# Antibody Fv against an archaeal Lrp/AsnC family regulator

The target is an archaeal transcriptional regulator of the Lrp/AsnC family, a group of DNA-binding proteins; the sequence here may be only one domain of it. The binder is an antibody Fv, a heavy-chain and a light-chain variable domain.

Structures and outcomes alike are computed, with binding judged from a model's confidence in the interface, and nothing here is measured.

Target sequence: MKFEYYVFFEIEVAKLDKIISELMNIPQLKELVLITGQYDLIAKFETENPEELRKVLVETISSIPGVKHTVTATVIERYR

Starting design: VH: QVQLQESGPGLVKPSETLSLTCAVSGYSISSGYLWGWIRQPPGKGLEWIGSILGSGIPFYNPSLKSRVTISVDTSKNQFSLKLSSVTAADTAVYYCAGDRISQWQFDNWGQGTLVTVSS VL: QSVLTQPPSVSAAPGQKVTISCSGSSSDSGYYYFSWYQQLPGTAPKKLIYDNDKRASGIPDRFSGSKSGTSATLGITGLQTGDEADYYCGTHDYKLGAVFGGGTKLEIK

The two are predicted to dock like this:
């Protein structure tokens, strides 16, 4: 069973390239987009269990310089 | 459809720099794809050299990183490979390839170009 | 030396089924999504399978993929002489980037 998550990032814009490089090396990453609006980036992650995502957030994402804030949304249902 | 074509010298002298260009047609190189270089020594397997995002952010195989530069020329819709200080061990067919999903899974491959390192 | 181990060759008769294994050596390094590539003699590789079990566009359903832990398997049924080729698995390694198996030569006898 796969669990799907969207993580929304508020970042220091000057560190965008470094943040992208770090995120692109995360094996569970499926999509990464630069967006307009309240947040700067959206990353889609797929994991085999919820604990795996917690490790990615705590051990990898939280240590990336320039990430100011994240919000995680779990996918409940996909219509497309 | 997306098409990729390698070009560059087929013969390079030892200690010099191997230089290749991949022309992309049917799609914009700046579209957020991951664009890669993969090589295959004659009779051997595939080795990823590195990749680059259309924005110019590169990713390199650690074993080659000290000798590799990959870059993008958006005005020509091309990306390039430079591999410095070559030896006979760098003789291979060099492929460029595109990853439209940015998931390190290469969809569209060029036909490949043989580069021989010889005196 | 590849971090993904494949048998050097496999063989089967036309119409039969074959599986090709791809074994990762470490669980720490990712190996979440495998792809498979077919390389016919004298040609560039072509993607067959992505995301472990999804067929690339235009690939017939007699090609299938699966994953178990850090290992992957390619299955080919209804073997045809045109399936004689080299087959490579690939995945994303956290430290190494894109990695490929050593390749498996499929012989149709």
């Amino acid at each position: 069973m796969k669990f799907e998550y969207y993580v929304f990032f508020e970042i220091e814009v000057a560190k965008l390239d470094k943040i992208i490089s770090e995120l692109m090396n995360i094996p569970q990453l499926k999509e990464l987009v630069l967006i307009t609006g309240q947040y700067d980036l959206i990353a889609k992650f797929e994991t085999e269990n919820p604990e795996e995502l917690r490790k990615v957030l705590v051990e990898t994402i939280s240590s990336i310089p320039g990430v100011k804030h994240t919000v995680t949304a779990t996918v409940i249902e996909r219509y497309r | 459809q997306v098409q990729l074509q390698e070009s560059g010298p087929g013969l390079v002298k030892p200690s010099e720099t191997l230089s290749l260009t991949c022309a992309v047609s049917g799609y914009s190189i700046s579209s957020g794809y991951l664009w890669g270089w993969i090589r295959q020594p004659p009779g051997k397997g595939l080795e990823w050299i590195g990749s680059i995002l259309g924005s110019g952010i590169p990713f390199y195989n650690p074993s080659l990183k000290s000798r590799v530069t990959i870059s993008v020329d958006t005005s020509k819709n091309q990306f390039s490979l430079k591999l410095s200080s070559v030896t006979a061990a760098d003789t291979a067919v060099y492929y460029c390839a595109g990853d439209r999903i940015s998931q390190w899974q290469f969809d569209n491959w060029g036909q490949g170009t043989l580069v021989t390192v010889s005196s | 030396q590849s971090v993904l181990t494949q048998p050097p060759s496999v063989s089967a008769a036309p119409g039969q089924k074959v599986t090709i294994s791809c074994s990762g050596s470490s669980s720490d390094s990712g190996y979440y999504y495998f792809s498979w590539y077919q390389q016919l003699p004298g040609t560039a590789p072509k993607k067959l399978i992505y995301d472990n079990d999804k067929r690339a566009s235009g690939i017939p359903d007699r090609f299938s993929g699966s994953k178990s832990g850090t290992s992957a398997t390619l299955g080919i049924t209804g073997l045809q002489t045109g399936d004689e080729a080299d087959y490579y698995c690939g995945t994303h390694d956290y430290k190494l980037g894109a990695v490929f198996g050593g390749g498996t030569k499929l012989e149709i006898k």

Numbering is sequential along each chain.

## The site and the starting interface

The site mixes greasy and charged surface. Target Asp17, Ile20, Ser21, Met24, Asn25 and Glu52 lie in helices, Lys30, Glu46 and Thr47 in strands, and Lys2, Pro27, Gln28, Leu29 and Glu48 in loops.

The heavy chain covers the helical side: Ile57 and Phe59 (CDR-H2) pack there, while Gln103 and Trp104 (CDR-H3) hydrogen-bond to the backbone of target Lys30 and Met24. The light chain covers the loops and strands through Tyr32 and Tyr33 (CDR-L1), Asp51 (CDR-L2), His92 and Tyr94 (CDR-L3), and framework Lys67, which forms a salt bridge with target Glu48.

Each design below mutates the working design, the best so far, and replaces it only if it ranks better.

## Heavy-chain I101Q, light-chain Y32D

This design combines heavy-chain I101Q in CDR-H3 with light-chain Y32D in CDR-L1, and its predicted affinity decreases sharply. Light-chain Tyr32 packs on target Pro27, Gln28 and Glu52 and hydrogen-bonds to the last two; heavy-chain Ile101 only grazes target Lys30. The model cannot place the mutant interface with confidence, so no new contacts can be read. Asp lacks the phenol ring that covers this patch, a likely cost, though the two mutations are not separated. The working design stays.

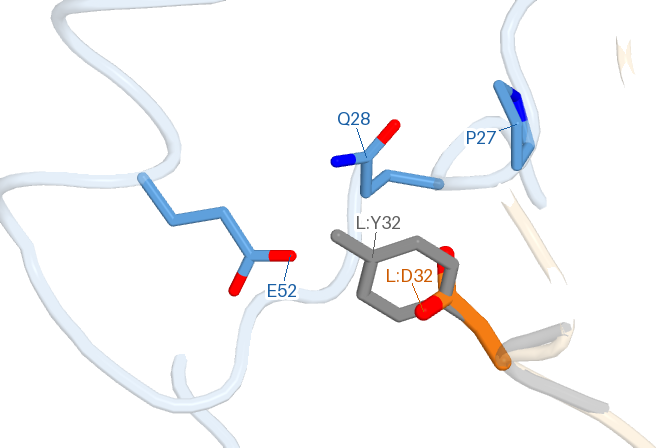
Light-chain Y32D laid onto the earlier pose, with the old side chain gray, the new one orange and target Pro27, Gln28 and Glu52 blue. In every panel, a dashed line is a polar contact in that particular model; the text follows the consensus of the predictions, so the two can differ.

## Heavy-chain L34T and L53G, light-chain D51N and Y94I

Heavy-chain L34T and L53G join light-chain D51N and Y94I here, and the design ranks far lower than the working design, which is kept. In the working design, light-chain Asp51 forms a salt bridge with target Lys30 and light-chain Tyr94 packs on target Pro27. Heavy-chain Leu53 touches target Ile20 and Met24 lightly, and Leu34 has no steady contact. The mutant's binding mode is uncertain. Asn is neutral and cannot keep the salt bridge, which probably hurts, but four mutations share the result.

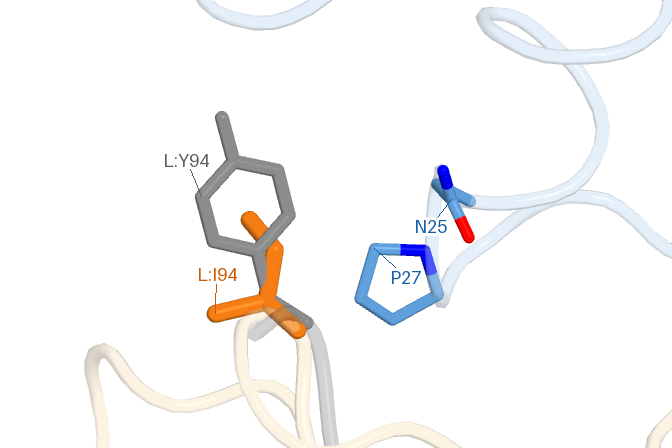
Light-chain Y94I laid onto the earlier pose, beside target Asn25 and Pro27.

## Heavy-chain I57W, light-chain Y94F

With heavy-chain I57W in CDR-H2 and light-chain Y94F in CDR-L3, computed binding goes down by a large margin, and the working design is unchanged. Heavy-chain Ile57 packs on target Asp17, Ile20 and Ser21, while light-chain Tyr94 packs on target Pro27. The model finds no reliable arrangement for the pair. Trp is much larger than Ile and may not fit against the helix; Phe differs from Tyr only by a hydroxyl, and its share of the loss is unknown.

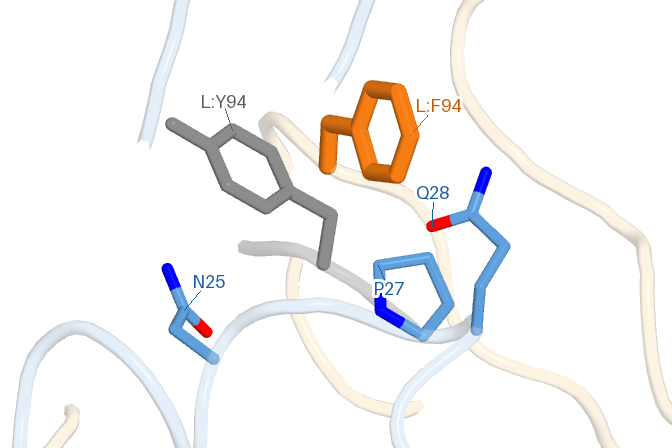
Light-chain Y94F, with target Asn25, Pro27 and Gln28.

## Heavy-chain F59L, light-chain Y33F

Heavy-chain F59L and light-chain Y33F, taken together, are predicted to be severely damaging, so neither is carried forward. Heavy-chain Phe59 packs on target Ser21 and Met24. Light-chain Tyr33 packs on target Lys30 and hydrogen-bonds to target Glu46. No trustworthy pose emerges for the mutant. Phe keeps the ring of Tyr33 but has no hydroxyl to offer Glu46, a plausible part of the loss; how much F59L adds cannot be told.

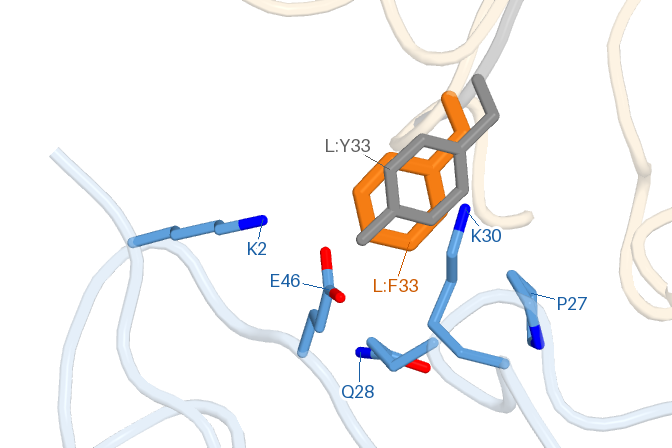
Light-chain Y33F, with target Lys2, Pro27, Gln28, Lys30 and Glu46.

## Light-chain G30D, light-chain D51V

This pair, light-chain G30D in CDR-L1 and D51V in CDR-L2, is expected to reduce affinity greatly, and the working design stands. Light-chain Gly30 makes only slight contact with target Pro27, whereas Asp51 holds its salt bridge with target Lys30. The mutant's contacts cannot be modelled confidently. Val has no charge to pair with the lysine, which likely matters, although G30D came along with it.

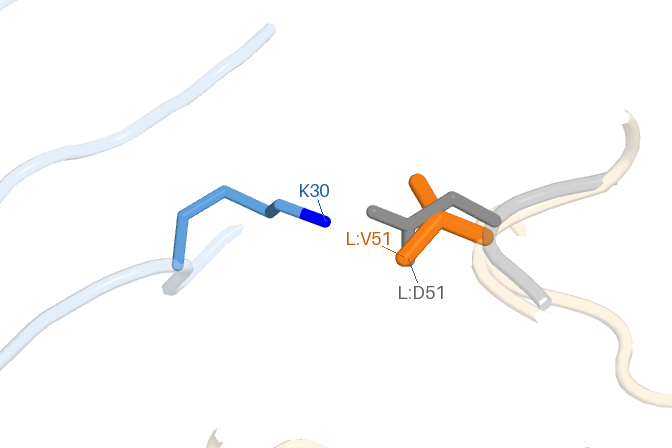
Light-chain D51V laid onto the earlier pose, facing target Lys30.

## Light-chain Y32N, light-chain H92A

Light-chain Y32N and H92A are tried together, and the design falls far behind the working design in predicted affinity. Before the change, light-chain Tyr32 packs on target Pro27, Gln28 and Glu52 with hydrogen bonds to Gln28 and Glu52, and His92 packs on target Asn25. Afterwards the interface is too uncertain to describe. Both new side chains are smaller and lack a ring, so lost surface contact is a reasonable inference, with no way to split it between them. Neither mutation is kept.

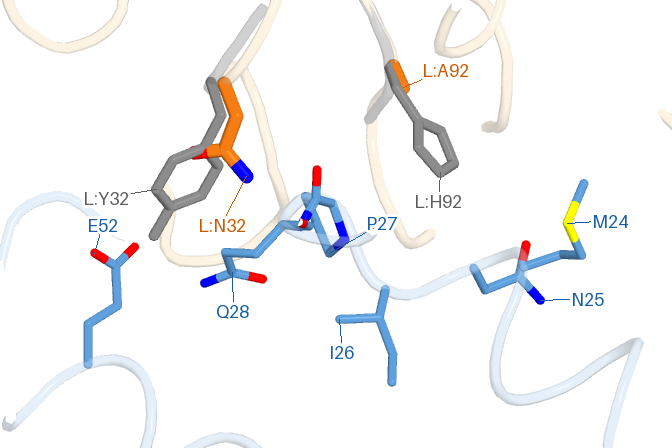
Light-chain Y32N and H92A laid onto the earlier pose, with target Met24, Asn25, Ile26, Pro27, Gln28 and Glu52.

## Heavy-chain L53F, light-chain Y32R

Pairing heavy-chain L53F with light-chain Y32R makes computed binding drop steeply; the working design remains. Heavy-chain Leu53 lightly touches target Ile20 and Met24, and light-chain Tyr32 makes its usual contacts with target Pro27, Gln28 and Glu52. The model does not settle on a pose for the mutant. Arg carries a charge that could in principle attract Glu52, but it lacks the phenol ring, and that loss may weigh more. L53F could also contribute.

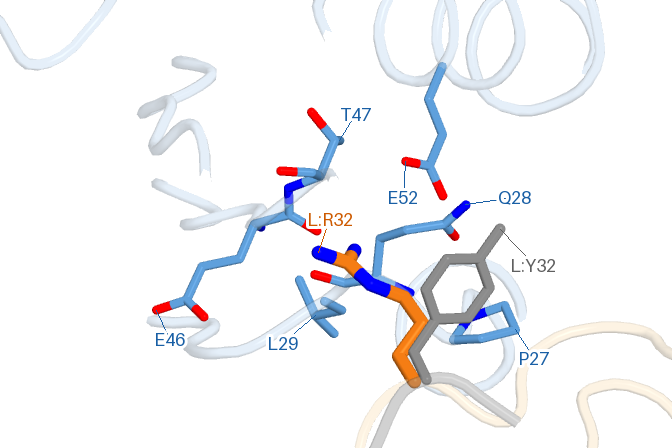
Light-chain Y32R laid onto the earlier pose, with target Pro27, Gln28, Leu29, Glu46, Thr47 and Glu52.

## Light-chain G30V, light-chain D51E

Light-chain G30V and D51E are together predicted to be tolerated: the design ranks level with the working design, which is therefore not replaced. Here the pose is readable. Light-chain Glu51 keeps the salt bridge with target Lys30, as expected of a side chain with the same negative charge. Val30 touches target Glu52 lightly instead of Pro27. Elsewhere, heavy-chain Gln103 loses its hydrogen bond to the backbone of target Lys30, and light-chain Tyr32 loses its contacts with target Gln28.

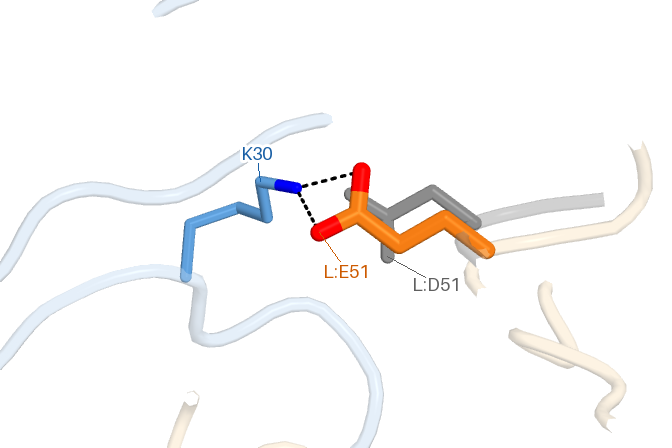
Light-chain D51E, facing target Lys30.

## Heavy-chain F59W and W104F, light-chain Y33R and Y94R

Heavy-chain F59W and W104F are combined with light-chain Y33R and Y94R, and predicted affinity decreases drastically. The working design's heavy-chain Phe59 packs on target Ser21 and Met24, and Trp104 hydrogen-bonds to the backbone of Met24; light-chain Tyr33 engages target Lys30 and Glu46, and Tyr94 packs on target Pro27. None of the replacements is placed confidently. Arg33 would bring a positive charge close to target Lys30, a probable source of repulsion, but no single mutation can be blamed. The working design stays.

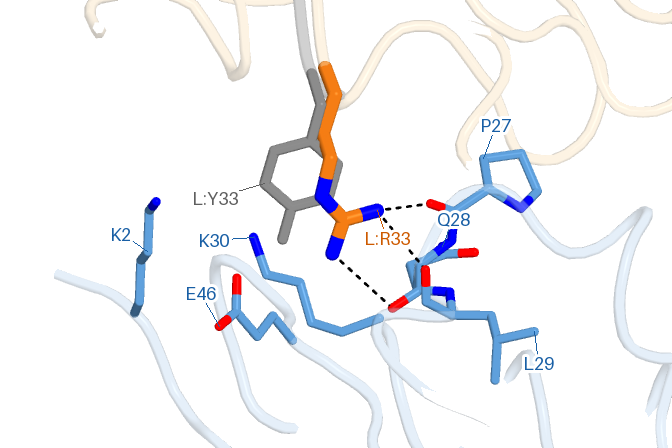
Light-chain Y33R, with target Lys2, Pro27, Gln28, Leu29, Lys30 and Glu46.

## Heavy-chain I57V and F59M, light-chain Y33S and D51Y

This design carries heavy-chain I57V and F59M plus light-chain Y33S and D51Y, and it ranks far below the working design, which is retained. All four positions make real contacts beforehand: heavy-chain Ile57 and Phe59 pack on the target helix, light-chain Tyr33 contacts target Lys30 and Glu46, and Asp51 pairs with Lys30. The new interface cannot be resolved. Tyr51 has no negative charge for Lys30, one likely cost among several that are not separated.

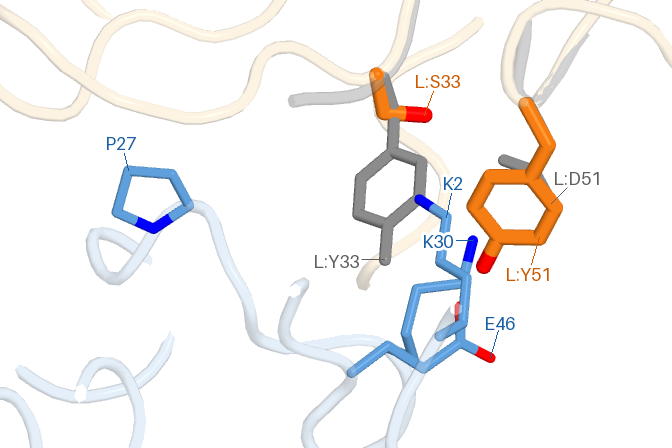
Light-chain D51Y and Y33S laid onto the earlier pose, with target Lys2, Pro27, Lys30 and Glu46.

## Heavy-chain Q103I, light-chain Y94N

Heavy-chain Q103I in CDR-H3 and light-chain Y94N in CDR-L3 are expected to enhance affinity, and this becomes the working design. Heavy-chain Gln103 had packed on target Lys30 and hydrogen-bonded to its backbone; Ile103 instead packs on target Met24 and Leu29. Light-chain Asn94 still packs on target Pro27. Placing a greasy side chain against two greasy residues probably helps, though the pair was not split.

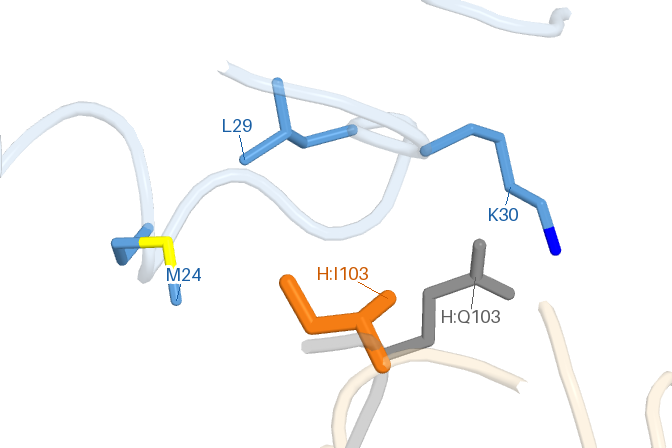
Heavy-chain Q103I, with target Met24, Leu29 and Lys30.

## Heavy-chain S102A, light-chain S29G

Heavy-chain S102A and light-chain S29G each remove a small side chain's hydroxyl, and computed binding goes down heavily. The working design is unchanged. Heavy-chain Ser102 only brushes target Lys30, and light-chain Ser29 only brushes target Pro27. The mutant's pose is unreliable, and such light contacts do not explain so large a loss.

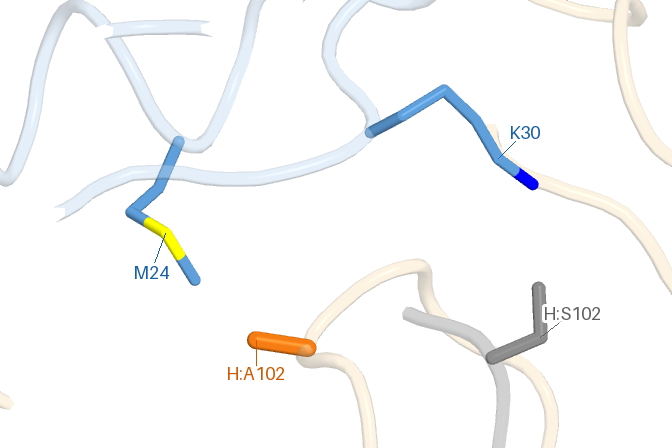
Heavy-chain S102A laid onto the earlier pose, near target Met24 and Lys30.

## Heavy-chain L34R and I103L, light-chain G30L and Y32H

With heavy-chain L34R and I103L alongside light-chain G30L and Y32H, the design is predicted to be badly damaged, and the working design is kept. Heavy-chain Leu34 now packs on target Met24, and Ile103 on Met24 and Leu29. Light-chain Tyr32 still binds target Pro27, Gln28 and Glu52, with Gly30 at the edge of Pro27. No dependable pose replaces these contacts. Putting charged Arg34 against greasy Met24 is a likely problem, but four mutations share the loss.

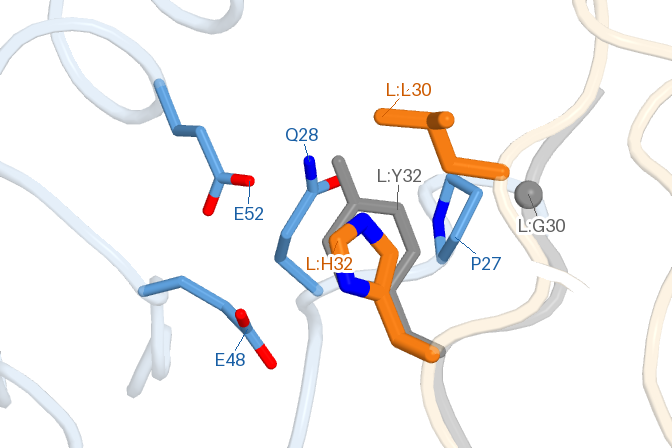
Light-chain Y32H and G30L laid onto the earlier pose, with target Pro27, Gln28, Glu48 and Glu52.

## Light-chain D28N, N52S, D53N and N94I

Four light-chain mutations, D28N, N52S, D53N and N94I, give a design that ranks higher, and all four enter the working design. Positions 28 and 53 have no steady target contact before or after, and position 52 gives up a faint touch on target Lys2. Light-chain Ile94 still packs on target Pro27, where a greasy side chain is a natural match. Tyr32 also gains packing on target Glu48 and a hydrogen bond to its backbone. Which mutation brings the benefit is unresolved.

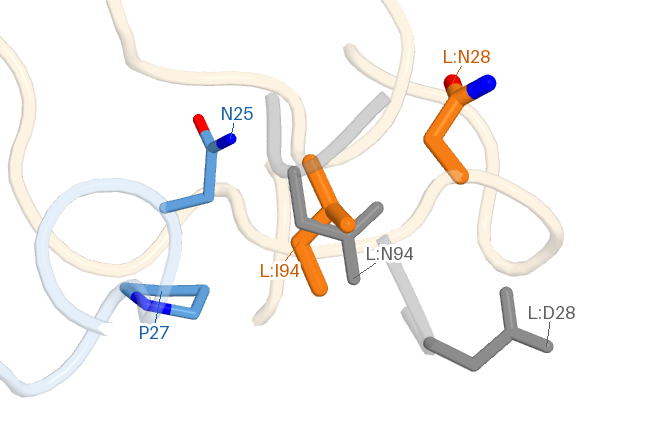
Light-chain N94I and D28N, with target Asn25 and Pro27.

## Heavy-chain L34I, heavy-chain I57T

Heavy-chain L34I and I57T together cause a large predicted loss of affinity, and the working design stays. This time some contacts can be compared. Heavy-chain Ile34 still packs on target Met24, as Leu34 did. Ile57 had packed on target Asp17 and Ile20, but Thr57 only skims Asp17, and heavy-chain Leu53 loses its packing on Met24. Thr is smaller and more polar than Ile, so weaker greasy contact is the likelier cause, without proof that L34I is harmless.

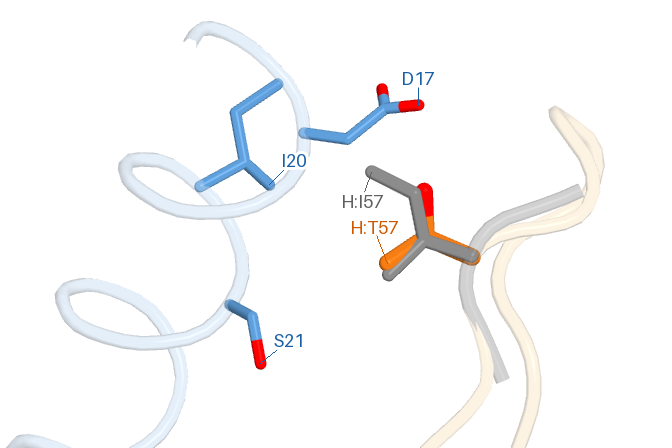
Heavy-chain I57T, with target Asp17, Ile20 and Ser21.

## Heavy-chain R100S, I103N and W104Y, light-chain G30R

Heavy-chain R100S, I103N and W104Y come with light-chain G30R, and predicted affinity falls far below that of the working design, which is not replaced. Heavy-chain Ile103 packs on target Leu29, and Trp104 hydrogen-bonds to the backbone of target Met24. Arg100 has no steady contact, and light-chain Gly30 scarcely meets target Pro27. The mutant interface is not confidently modelled. Polar Asn103 is a poor match for Leu29, which may contribute, but the effects are not isolated.

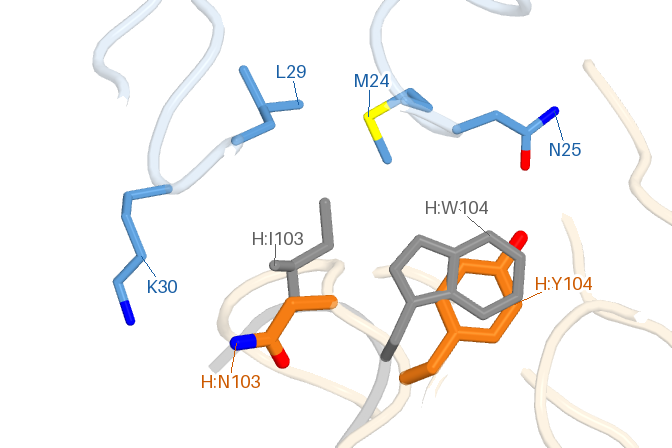
Heavy-chain I103N and W104Y laid onto the earlier pose, with target Met24, Asn25, Leu29 and Lys30.

## The best design

The best design is the one that gained light-chain D28N, N52S, D53N and N94I on top of heavy-chain Q103I. It ranks far better than the starting design, and its interface is modelled with confidence.

Final design: VH: QVQLQESGPGLVKPSETLSLTCAVSGYSISSGYLWGWIRQPPGKGLEWIGSILGSGIPFYNPSLKSRVTISVDTSKNQFSLKLSSVTAADTAVYYCAGDRISIWQFDNWGQGTLVTVSS VL: QSVLTQPPSVSAAPGQKVTISCSGSSSNSGYYYFSWYQQLPGTAPKKLIYDSNKRASGIPDRFSGSKSGTSATLGITGLQTGDEADYYCGTHDIKLGAVFGGGTKLEIK

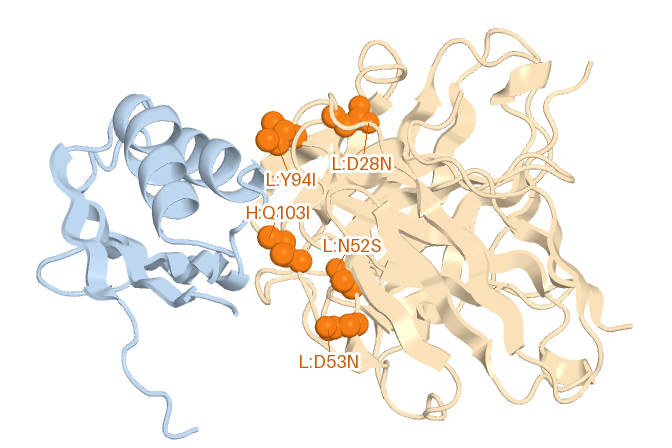
The whole final complex, target pale blue and binder pale orange, with side chains that differ from the start as orange spheres.

## What this target wants from a binder

The predictions favor a greasy heavy-chain surface over the target helix and Leu29. Leu34, Leu53, Ile57 and Phe59 pack there in the final model. Every design that changes one of them ranks far lower, always with other mutations present. At position 103, Ile accompanies a gain, while designs with Leu or Asn fare badly in company. Trp104, which hydrogen-bonds to the backbone of target Met24, is best kept; Phe and Tyr appear only in failed combinations.

On the light chain, the clearest need is a negative charge at position 51 to pair with target Lys30: Glu is tolerated, whereas designs with Asn, Val or Tyr lose heavily. Tyr32 and Tyr33 look best left as tyrosines, since no design replacing either one holds up. Position 94 is more permissive, with Asn and then Ile in the improved designs, both packing on target Pro27. His92 and Lys67 contact target Asn25 and Glu48 and are sensible to keep, though His92 was changed only once, in company, and Lys67 never.

What to avoid, on this evidence, is neutralizing position 51, trimming the tyrosines, or putting polar or charged groups against Met24 and Leu29. Light-chain Lys54 sits near target Lys2, a like-charge pairing that remains untested.